The target is an RNA pyrophosphohydrolase from Planococcaceae. The site is a largely charged patch of strands and loops, which an antibody Fv meets with both its VH and VL domains.

Target sequence: MMVELRKKVLAYITRGDGPDQQLLVYTMKDHPESGVQVPGGTIDRGELLMDALYREIEEETGILKDDLVLIGKLAKNTYFPRHRDRKYERTIFQLEYKGDGPDQWEHTVTGEGKDQGLELEIRWMRLSDIPDLAEKQDMAIDAL

Starting Fv: VH: QITLKESGPTLVKPTQTLTLTCTVSGFSLTSYFVHWIRQPPGKALEWLGVIHYNGNTLYNAAFMSRLTITKDNSKNQVVLTMNNMDPVDTATYYCARYNLRILELEYWGQGTLVTVSS VL: DIQMTQSPSSLSASVGDRVTITCKASQDIGEDLAWYQQKPGKAPKLLIYKASTRLTGVPDRFSGSGYGTDFTFTISSLQPEDIATYFCQQSSKRPATFGQGTKLEIK

Structure prediction before any mutation:
């Protein structure tokens, strides 16, 4: 076949409304060069899209599915990385946070992947204050 | 310049405990993971485990019962301890560091051959 | 654990030839595959990560492709200094596992 498709998910986890609406973001502890990011990752073989979404959120933030309400899909974008014979499909979801957790925390990435053990600093940031995110993860911010 | 260097005994008798030290330079152990990998002569590499920058460890289940990785951040040293050595554990042992941007092992020590025989 | 199987185990080629090596994973690893070059008595050298991305400083003649379980490494025009063993490594799930290697020789 011509081009392999790789599927990825991003989670825009929000709380609050109007001008005070906030987005959950993280950075790699002590490594600011890796940029500000939102939860997400690649869908595992045989895994449903929504299962991957909740799995990545839990692995990277510790937030459990029961503390989230799926609002909807914000975007589905397709792109071709330079110098590759691959097509990436990134689906971006909005979820509303219903938990009572802290405003910021550190989380050690769980799961079985190569990022297991990375220490992330997770916090809420007002939408008006969101910088450019790593890997163009901010491309659907305007849809919030 | 990022460097890693393994040091320790080159000959160990069966049942003895192996202790290897990885001395690092050009980066802080408080900011990076260090992995241990070995290569038996003529065979594929085997991942042994990793020590996280906060000191937490993860080990390959095949070695977990006899493997300990520790570190001393101030001495720039990571230490591999493997109990109950057997001739099948004869291998070149490497320490290596991730490139954290790509999450792959880019920086490797030169390796040290450990022979286990009576 | 995820098993990585390479073929061929050894390969002879002439300078200037296109060389192709394949790697198969026992289960889907997405794009989480790296290719290494190892010369005798030396540590492995990372060439390619995410199946197809060359590390900075790696010559353009080295390339990789694949997704899921089947991966290919290519040297487009073999040079004398490319004589080495090449192997793949999956990083999708720990423990990381490695192919047994392909020894490349000059005819």
């Amino acid at each position: 076949m011509m081009v392999e498709l790789r599927k990825k998910v991003l989670a825009y986890i929000t709380r609050g409304d109007g001008p005070d609406q906030q987005l959950l973001v993280y950075t790699m502890k002590d490594h600011p060069e890796s940029g500000v990011q939102v939860p997400g990752g690649t869908i595992d073989r045989g895994e449903l899209l929504m299962d991957a979404l909740y799995r990545e959120i839990e692995e990277e933030t510790g937030i459990l599915k029961d503390d989230l309400v799926l609002i909807g899909k914000l975007a589905k974008n397709t792109y071709f990385p330079r110098h590759r014979d691959r097509k990436y499909e990134r689906t971006i979801f909005q979820l509303e946070y219903k938990g009572d957790g802290p405003d910021q925390w550190e989380h050690t990435v769980t799961g079985e992947g190569k990022d297991q053990g990375l220490e992330l600093e997770i916090r809420w940031m007002r939408l008006s204050d969101i910088p450019d995110l790593a890997e163009k993860q901010d491309m659907a911010i305007d849809a919030l | 310049q990022i460097t890693l260097k393994e040091s320790g005994p080159t000959l160990v008798k069966p049942t003895q405990t192996l202790t290897l030290t990885c001395t690092v330079s050009g980066f802080s152990l408080t900011s990076y993971f260090v992995h241990w990998i070995r290569q038996p002569p003529g065979k594929a590499l085997e991942w042994l485990g990793v020590i996280h920058y906060n000191g937490n460890t993860l080990y390959n289940a095949a070695f977990m019962s006899r493997l300990t990785i520790t570190k001393d951040n101030s001495k720039n040293q990571v230490v591999l301890t493997m109990n109950n050595m057997d001739p099948v554990d004869t291998a070149t042992y490497y320490c290596a560091r991730y490139n954290l941007r790509i999450l792959e092992l880019e920086y490797w020590g030169q390796g040290t051959l450990v022979t286990v025989s009576s | 654990d995820i098993q990585m199987t390479q073929s061929p185990s050894s390969l002879s080629a002439s300078v200037g030839d296109r060389v192709t090596i394949t790697c198969k994973a026992s289960q889907d690893i997405g794009e989480d595959l790296a290719w290494y070059q190892q010369k005798p008595g030396k540590a492995p050298k990372l060439l390619i990560y995410k199946a197809s991305t060359r590390l900075t400083g790696v010559p353009d003649r080295f390339s990789g492709s694949g997704y899921g379980t089947d991966f290919t490494f290519t040297i487009s025009s073999l040079q004398p200094e490319d004589i080495a063993t090449y192997f793949c490594q999956q990083s999708s799930k720990r423990p990381a596992t490695f192919g047994q290697g392909t020894k490349l020789e000059i005819k």

The site includes the target's Glu112 to Glu119 stretch, Met28 and His31, and an arginine-rich area around Arg6, Arg45 and Arg86. Antibody residues always carry VH or VL here; all others belong to the target. Numbering is sequential along each chain. Every structure and binding effect described is a computational prediction, not a measurement. Each step modifies the reference, the best design so far.

## Step 1

VH Leu58 grazes Gln116, while VL Gly30 has no steady contact. What follows from changing VH Leu58 to Val and VL Gly30 to Asn?

Result: Predicted affinity increases, and the variant becomes the reference. VH Val58 still grazes Gln116, and VL Asn30 just reaches Arg6 and Thr42. An amide may suit these polar neighbours, though neither replacement is tested alone.

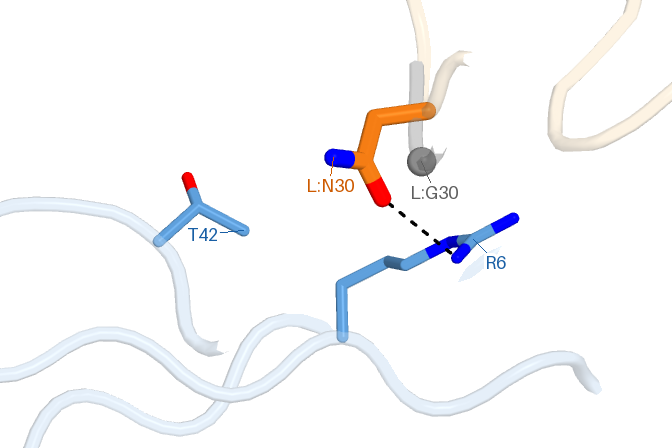
VL Gly30 to Asn near Arg6 and Thr42, with the old residue gray, the new one orange and target residues blue. Only one of the repeated predictions is pictured each time, with dashes for its possible hydrogen bonds; the description keeps to bonds found in a majority of the models.

## Step 2

VH Phe33 rests against Gly117 and Leu118, and VL Ser91 against Lys114. How do VH Phe33 to Arg and VL Ser91 to Gly fare?

Result: Predicted affinity decreases sharply, so the reference stands. No reliable bound arrangement emerges. Arginine probably suits the nonpolar patch poorly, and glycine may remove support for Lys114.

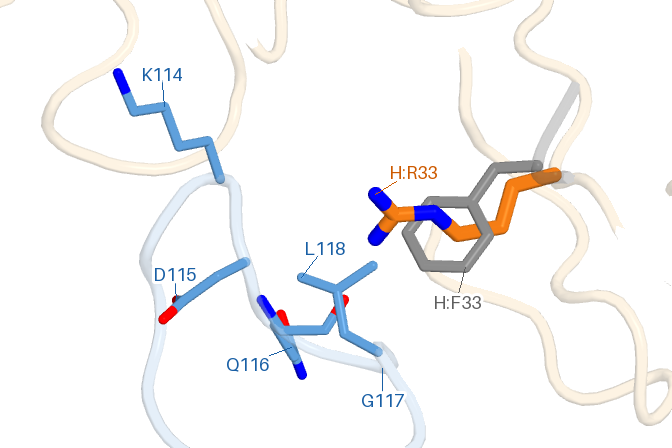
VH Phe33 to Arg, overlaid on the reference pose, beside Lys114 through Leu118.

## Step 3

VH Tyr53 lies against Leu118 and Glu119 and hydrogen-bonds to the latter's backbone. What does VH Tyr53 to Thr do?

Result: A large increase in predicted affinity makes this the reference. The threonine only brushes Glu119, but VH His52 now contacts Gln116 and bonds to its backbone, and VH Tyr98 settles against Lys114. Removing the bulky ring may let its neighbours seat better.

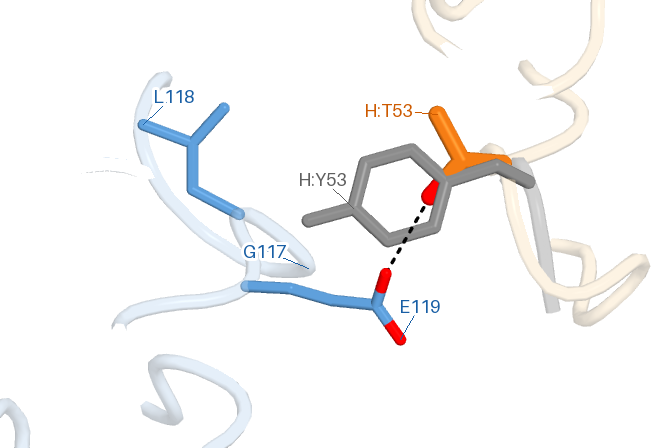
VH Tyr53 to Thr beside Gly117, Leu118 and Glu119.

## Step 4

VH Phe33 covers Gly117 and Leu118; VH Tyr98 touches Lys114 and bonds to its backbone. What comes of VH Phe33 to Gly with VH Tyr98 to Lys?

Result: Predicted affinity decreases greatly, and both are discarded. The modelled complex is too uncertain to assign contacts. Losing two rings, and adding positive charge near Lys114, are plausible causes.

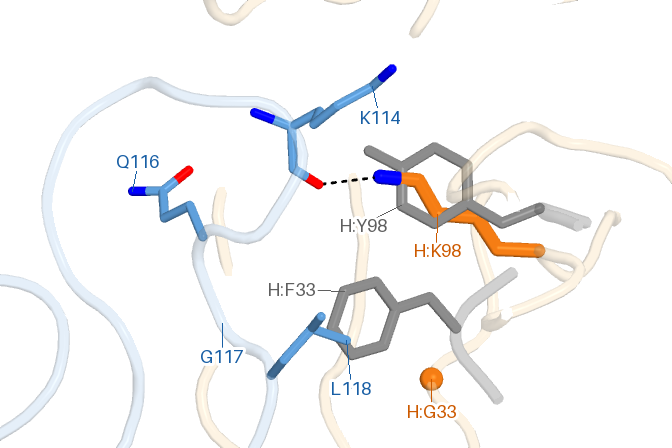
VH Phe33 to Gly and VH Tyr98 to Lys, with Lys114, Gly117 and Leu118.

## Step 5

VL Lys93 lies along Glu112 and forms a salt bridge with it. How does VL Lys93 to Phe compare?

Result: There is a steep decrease in predicted affinity, so the lysine stays. The ring scarcely meets Glu112, and VL Ser91 loses contact with Lys114. VL Asp28 gains a salt bridge to Arg45, which apparently cannot make up for the lost charge pair.

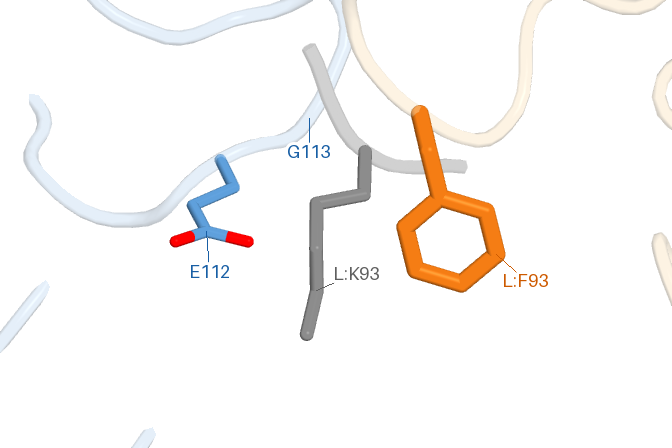
VL Lys93 to Phe beside Glu112 and Gly113.

## Step 6

VH Tyr32 and VH Leu100 both lean on His31, and the leucine also on Met28. What is the effect of VH Tyr32 to His with VH Leu100 to Gly?

Result: Predicted affinity decreases, and the reference holds. VH His32 keeps the His31 contact, but VH Gly100 only skims Met28 and Ser34, and VL Glu31 loses a salt bridge to Arg86. Reduced nonpolar contact may contribute.

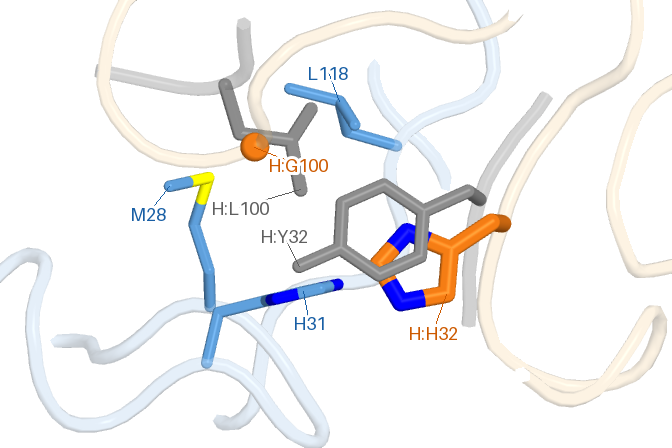
VH Leu100 to Gly and VH Tyr32 to His, with Met28, His31 and Leu118.

## Step 7

VL Thr53 brushes His83, and VL Lys93 pairs with Glu112. What happens with VL Thr53 to Asn and VL Lys93 to Tyr?

Result: The pair strongly decreases predicted affinity and is dropped. VL Asn53 has no stable contact, VL Tyr93 only grazes Asp44 and Glu112, and VH Tyr98 no longer packs against Lys114. As in step 5, the missing salt bridge is a likely cause.

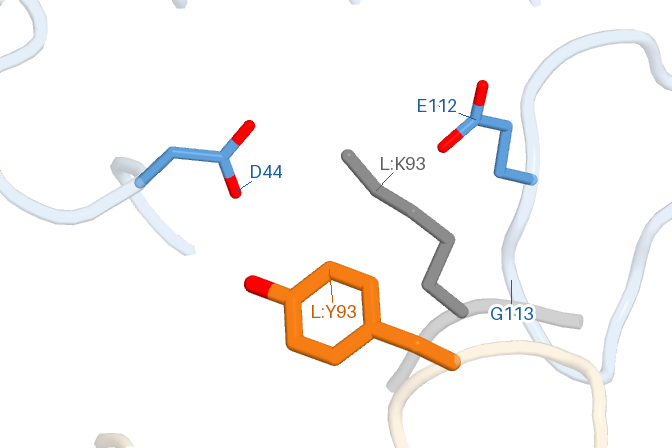
VL Lys93 to Tyr near Asp44, Glu112 and Gly113.

## Step 8

VH Tyr32 meets His31; VH His52 contacts Gln116 and Gly117 and bonds to the Gln116 backbone. Where do VH Tyr32 to His and VH His52 to Met lead?

Result: Predicted affinity decreases, so neither is kept. VH His32 hardly reaches His31, and VH Met52 retains only Gly117. Methionine's side chain cannot supply the same hydrogen bond, which may explain part of the loss.

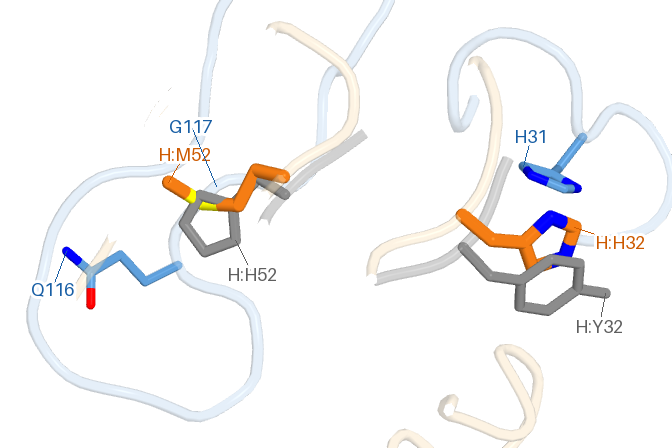
VH His52 to Met and VH Tyr32 to His, with His31, Gln116 and Gly117.

## Step 9

VL Ala51 lightly touches Arg86, and VL Ser52 skims Asp85 and Arg86. What do VL Ala51 to Tyr and VL Ser52 to Asp bring?

Result: Predicted affinity increases, and both join the reference. VL Tyr51 lies against Arg86, while VL Asp52 has no steady partner. The VL Gly68 backbone gains a bond to Glu4, although VL Glu31 loses its Arg86 salt bridge and VL Tyr67 its Arg6 contact. Aromatic rings pack well against arginine, a possible source of the gain.

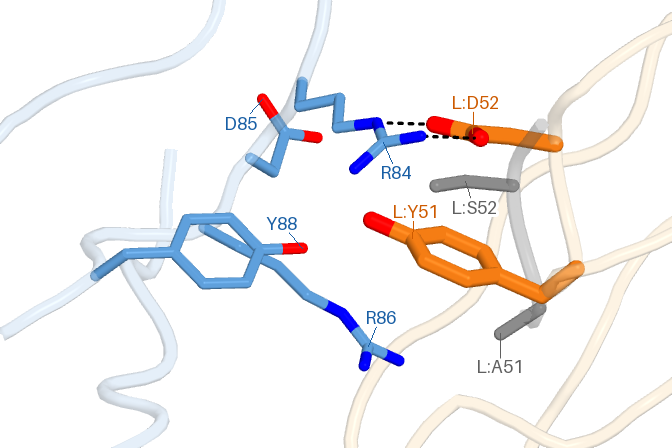
VL Ala51 to Tyr and VL Ser52 to Asp, with Arg84, Asp85, Arg86 and Tyr88.

## Step 10

VH Leu103 nestles among Lys114, Asp115 and Leu118, and VL Lys93 pairs with Glu112. How do VH Leu103 to Ser and VL Lys93 to Arg perform?

Result: Predicted affinity decreases heavily, leaving the reference in place. No dependable pose is found. Since arginine preserves the charge, suspicion falls on the lost leucine, but the effects cannot be separated.

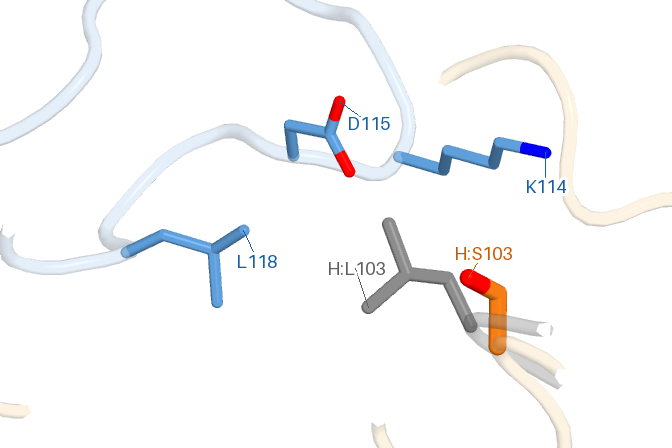
VH Leu103 to Ser beside Lys114, Asp115 and Leu118.

## Step 11

VH His52 engages Gln116 and Gly117, while VH Asn54 just reaches Thr108 and Glu119. What follows from VH His52 to Trp and VH Asn54 to Lys?

Result: The variant is set aside because predicted affinity decreases. The tryptophan touches Thr108, Gln116 and Gly117, and the lysine forms a salt bridge with Glu119. As with methionine, however, the bond to the Gln116 backbone disappears, and it may matter more than the added contacts.

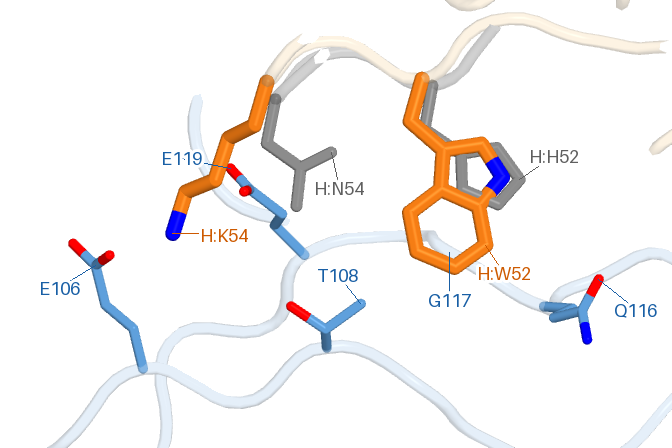
VH His52 to Trp and VH Asn54 to Lys, with Thr108, Gln116, Gly117 and Glu119.

## Step 12

VL Ser92 sits loosely against Glu112, Gly113 and Lys114. What does VL Ser92 to Lys do?

Result: Predicted affinity is essentially unchanged, and the serine stays. The lysine pairs with Asp44, to which VL Asn30 also bonds. These gains seem offset by the loss of contacts from VL Asp28 to Arg6, VL Asn30 to Thr42, and VL Arg94's packing against Gln116.

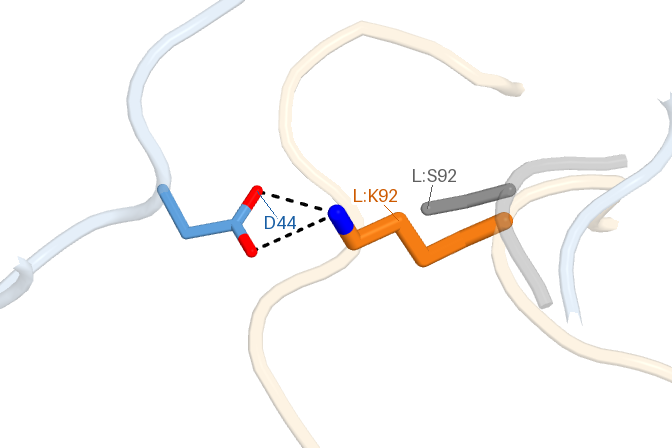
VL Ser92 to Lys beside Asp44.

## Step 13

VL Asn30 now bonds to Arg6 and touches Thr42. VL Arg94 bonds to the backbones of Glu112, Lys114 and Gln116, and to the Gln116 side chain. What comes of VL Asn30 to Gly with VL Arg94 to Asn?

Result: A large decrease in predicted affinity rules out the pair. The pose is uncertain, but asparagine is probably too short to reproduce the arginine's network, and losing the Arg6 bond may add to the cost.

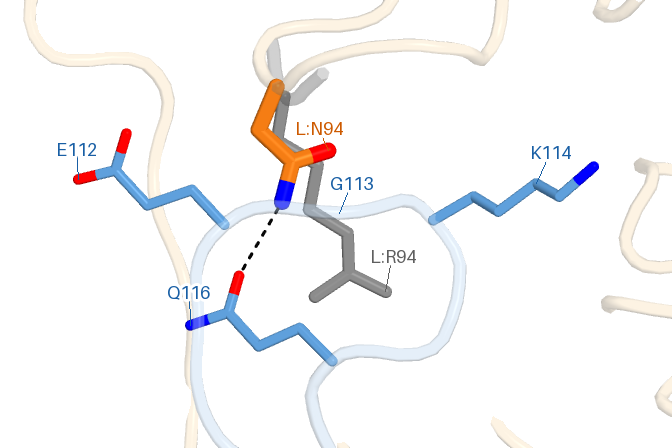
VL Arg94 to Asn with Glu112, Gly113, Lys114 and Gln116.

## Step 14

VL Asp52 lacks a steady contact, and VL Ser92 grazes Glu112 through Lys114. How do VL Asp52 to Ser and VL Ser92 to Ala compare?

Result: Predicted affinity stays about level, and the reference is retained. VL Ser52 bonds to Arg84, and VL Ala92 keeps the same light contacts. This suggests that the tyrosine mattered more than the aspartate in step 9.

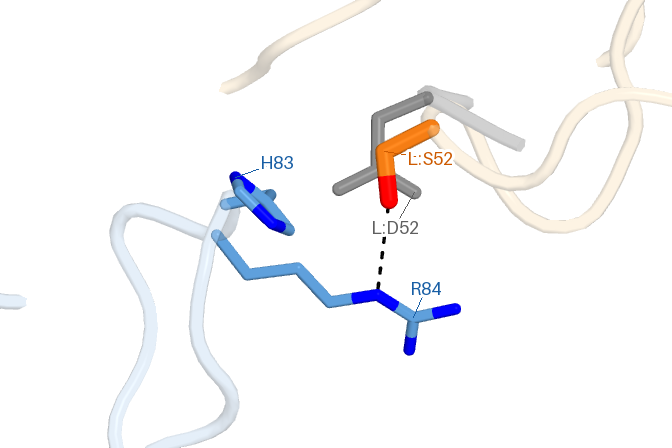
VL Asp52 to Ser near His83 and Arg84.

## Step 15

VH Tyr32 rests on His31, while VL Asp52 has no regular partner. What happens with VH Tyr32 to Asn and VL Asp52 to Pro?

Result: Predicted affinity decreases sharply, and neither carries forward. VH Asn32 only brushes His31, as VL Pro52 does His83. Packing appears elsewhere at Asp30, Met28 and Arg6, but VL Asn30 leaves Thr42, and the bonds from VL Gly68 to Glu4 and VL Arg94 to Lys114 vanish. The lost ring, a loop strained by proline, or both could be responsible.

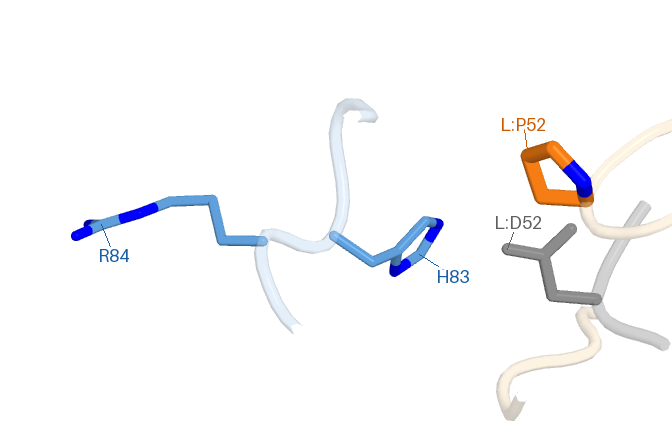
VL Asp52 to Pro near His83 and Arg84.

## Step 16

VH Phe33 covers Gly117 and Leu118, and VL Tyr51 lies against Arg86. What is the effect of VH Phe33 to Gly with VL Tyr51 to Ala?

Result: Predicted affinity decreases, so the reference remains. VH Gly33 has no steady contact, and VL Ala51 scarcely reaches Arg86. Neighbouring packing is lost at Gln116, Leu118 and Thr42, though VH Asn54 engages Glu119 and VH Val58 meets Gln116. The small residues probably leave gaps where the rings were.

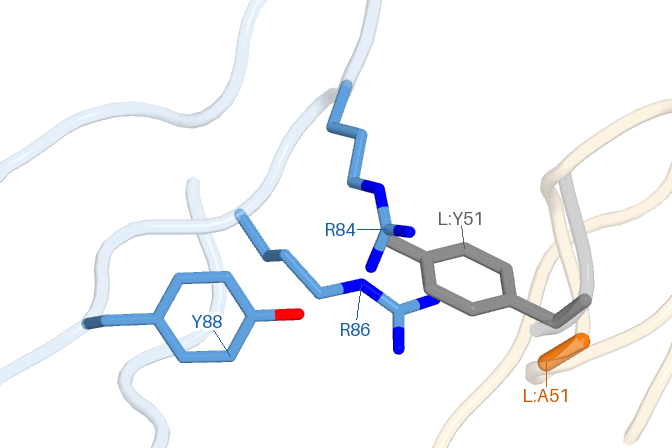
VL Tyr51 to Ala with Arg84, Arg86 and Tyr88.

## What the target wants

The best design is that of step 9, with predicted affinity far above the start. It carries VH Tyr53 to Thr, VH Leu58 to Val, VL Gly30 to Asn, VL Ala51 to Tyr and VL Ser52 to Asp.

Final Fv: VH: QITLKESGPTLVKPTQTLTLTCTVSGFSLTSYFVHWIRQPPGKALEWLGVIHTNGNTVYNAAFMSRLTITKDNSKNQVVLTMNNMDPVDTATYYCARYNLRILELEYWGQGTLVTVSS VL: DIQMTQSPSSLSASVGDRVTITCKASQDINEDLAWYQQKPGKAPKLLIYKYDTRLTGVPDRFSGSGYGTDFTFTISSLQPEDIATYFCQQSSKRPATFGQGTKLEIK

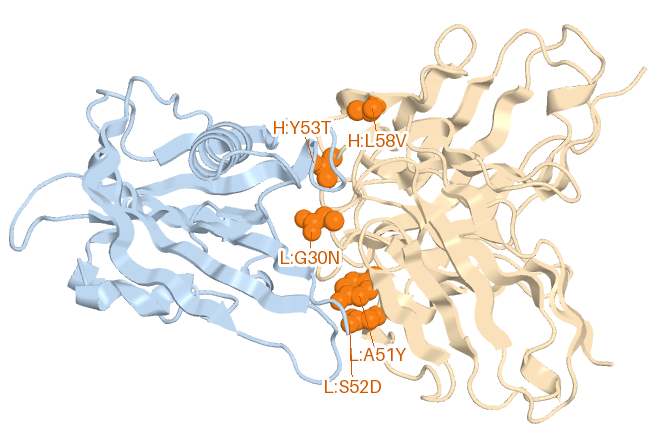
The final complex, with the target pale blue, the antibody pale orange and side chains that differ from the start as orange spheres.

The predictions favor a close grip on Glu112 through Glu119. That means a positive VL Lys93 for Glu112, hydrogen bonds to the target backbone from VL Arg94, VH His52 and VH Tyr98, and nonpolar bulk from VH Phe33 and VH Leu103 around Leu118. Acidic VH Glu104 and VL Asp32 pair with Lys114, though neither is varied. Small VH Thr53, which bonds to Glu119 in the final model, is preferred to tyrosine.

Elsewhere, on the evidence of paired replacements, the predictions favor VH Tyr32 and VH Leu100 against His31, aromatic VL Tyr51 against Arg86, and polar VL Asn30 near Arg6. VL position 92 appears tolerant. They disfavor aromatic rings at VL position 93, shrinking the main packing residues, and trading backbone hydrogen bonds for extra bulk.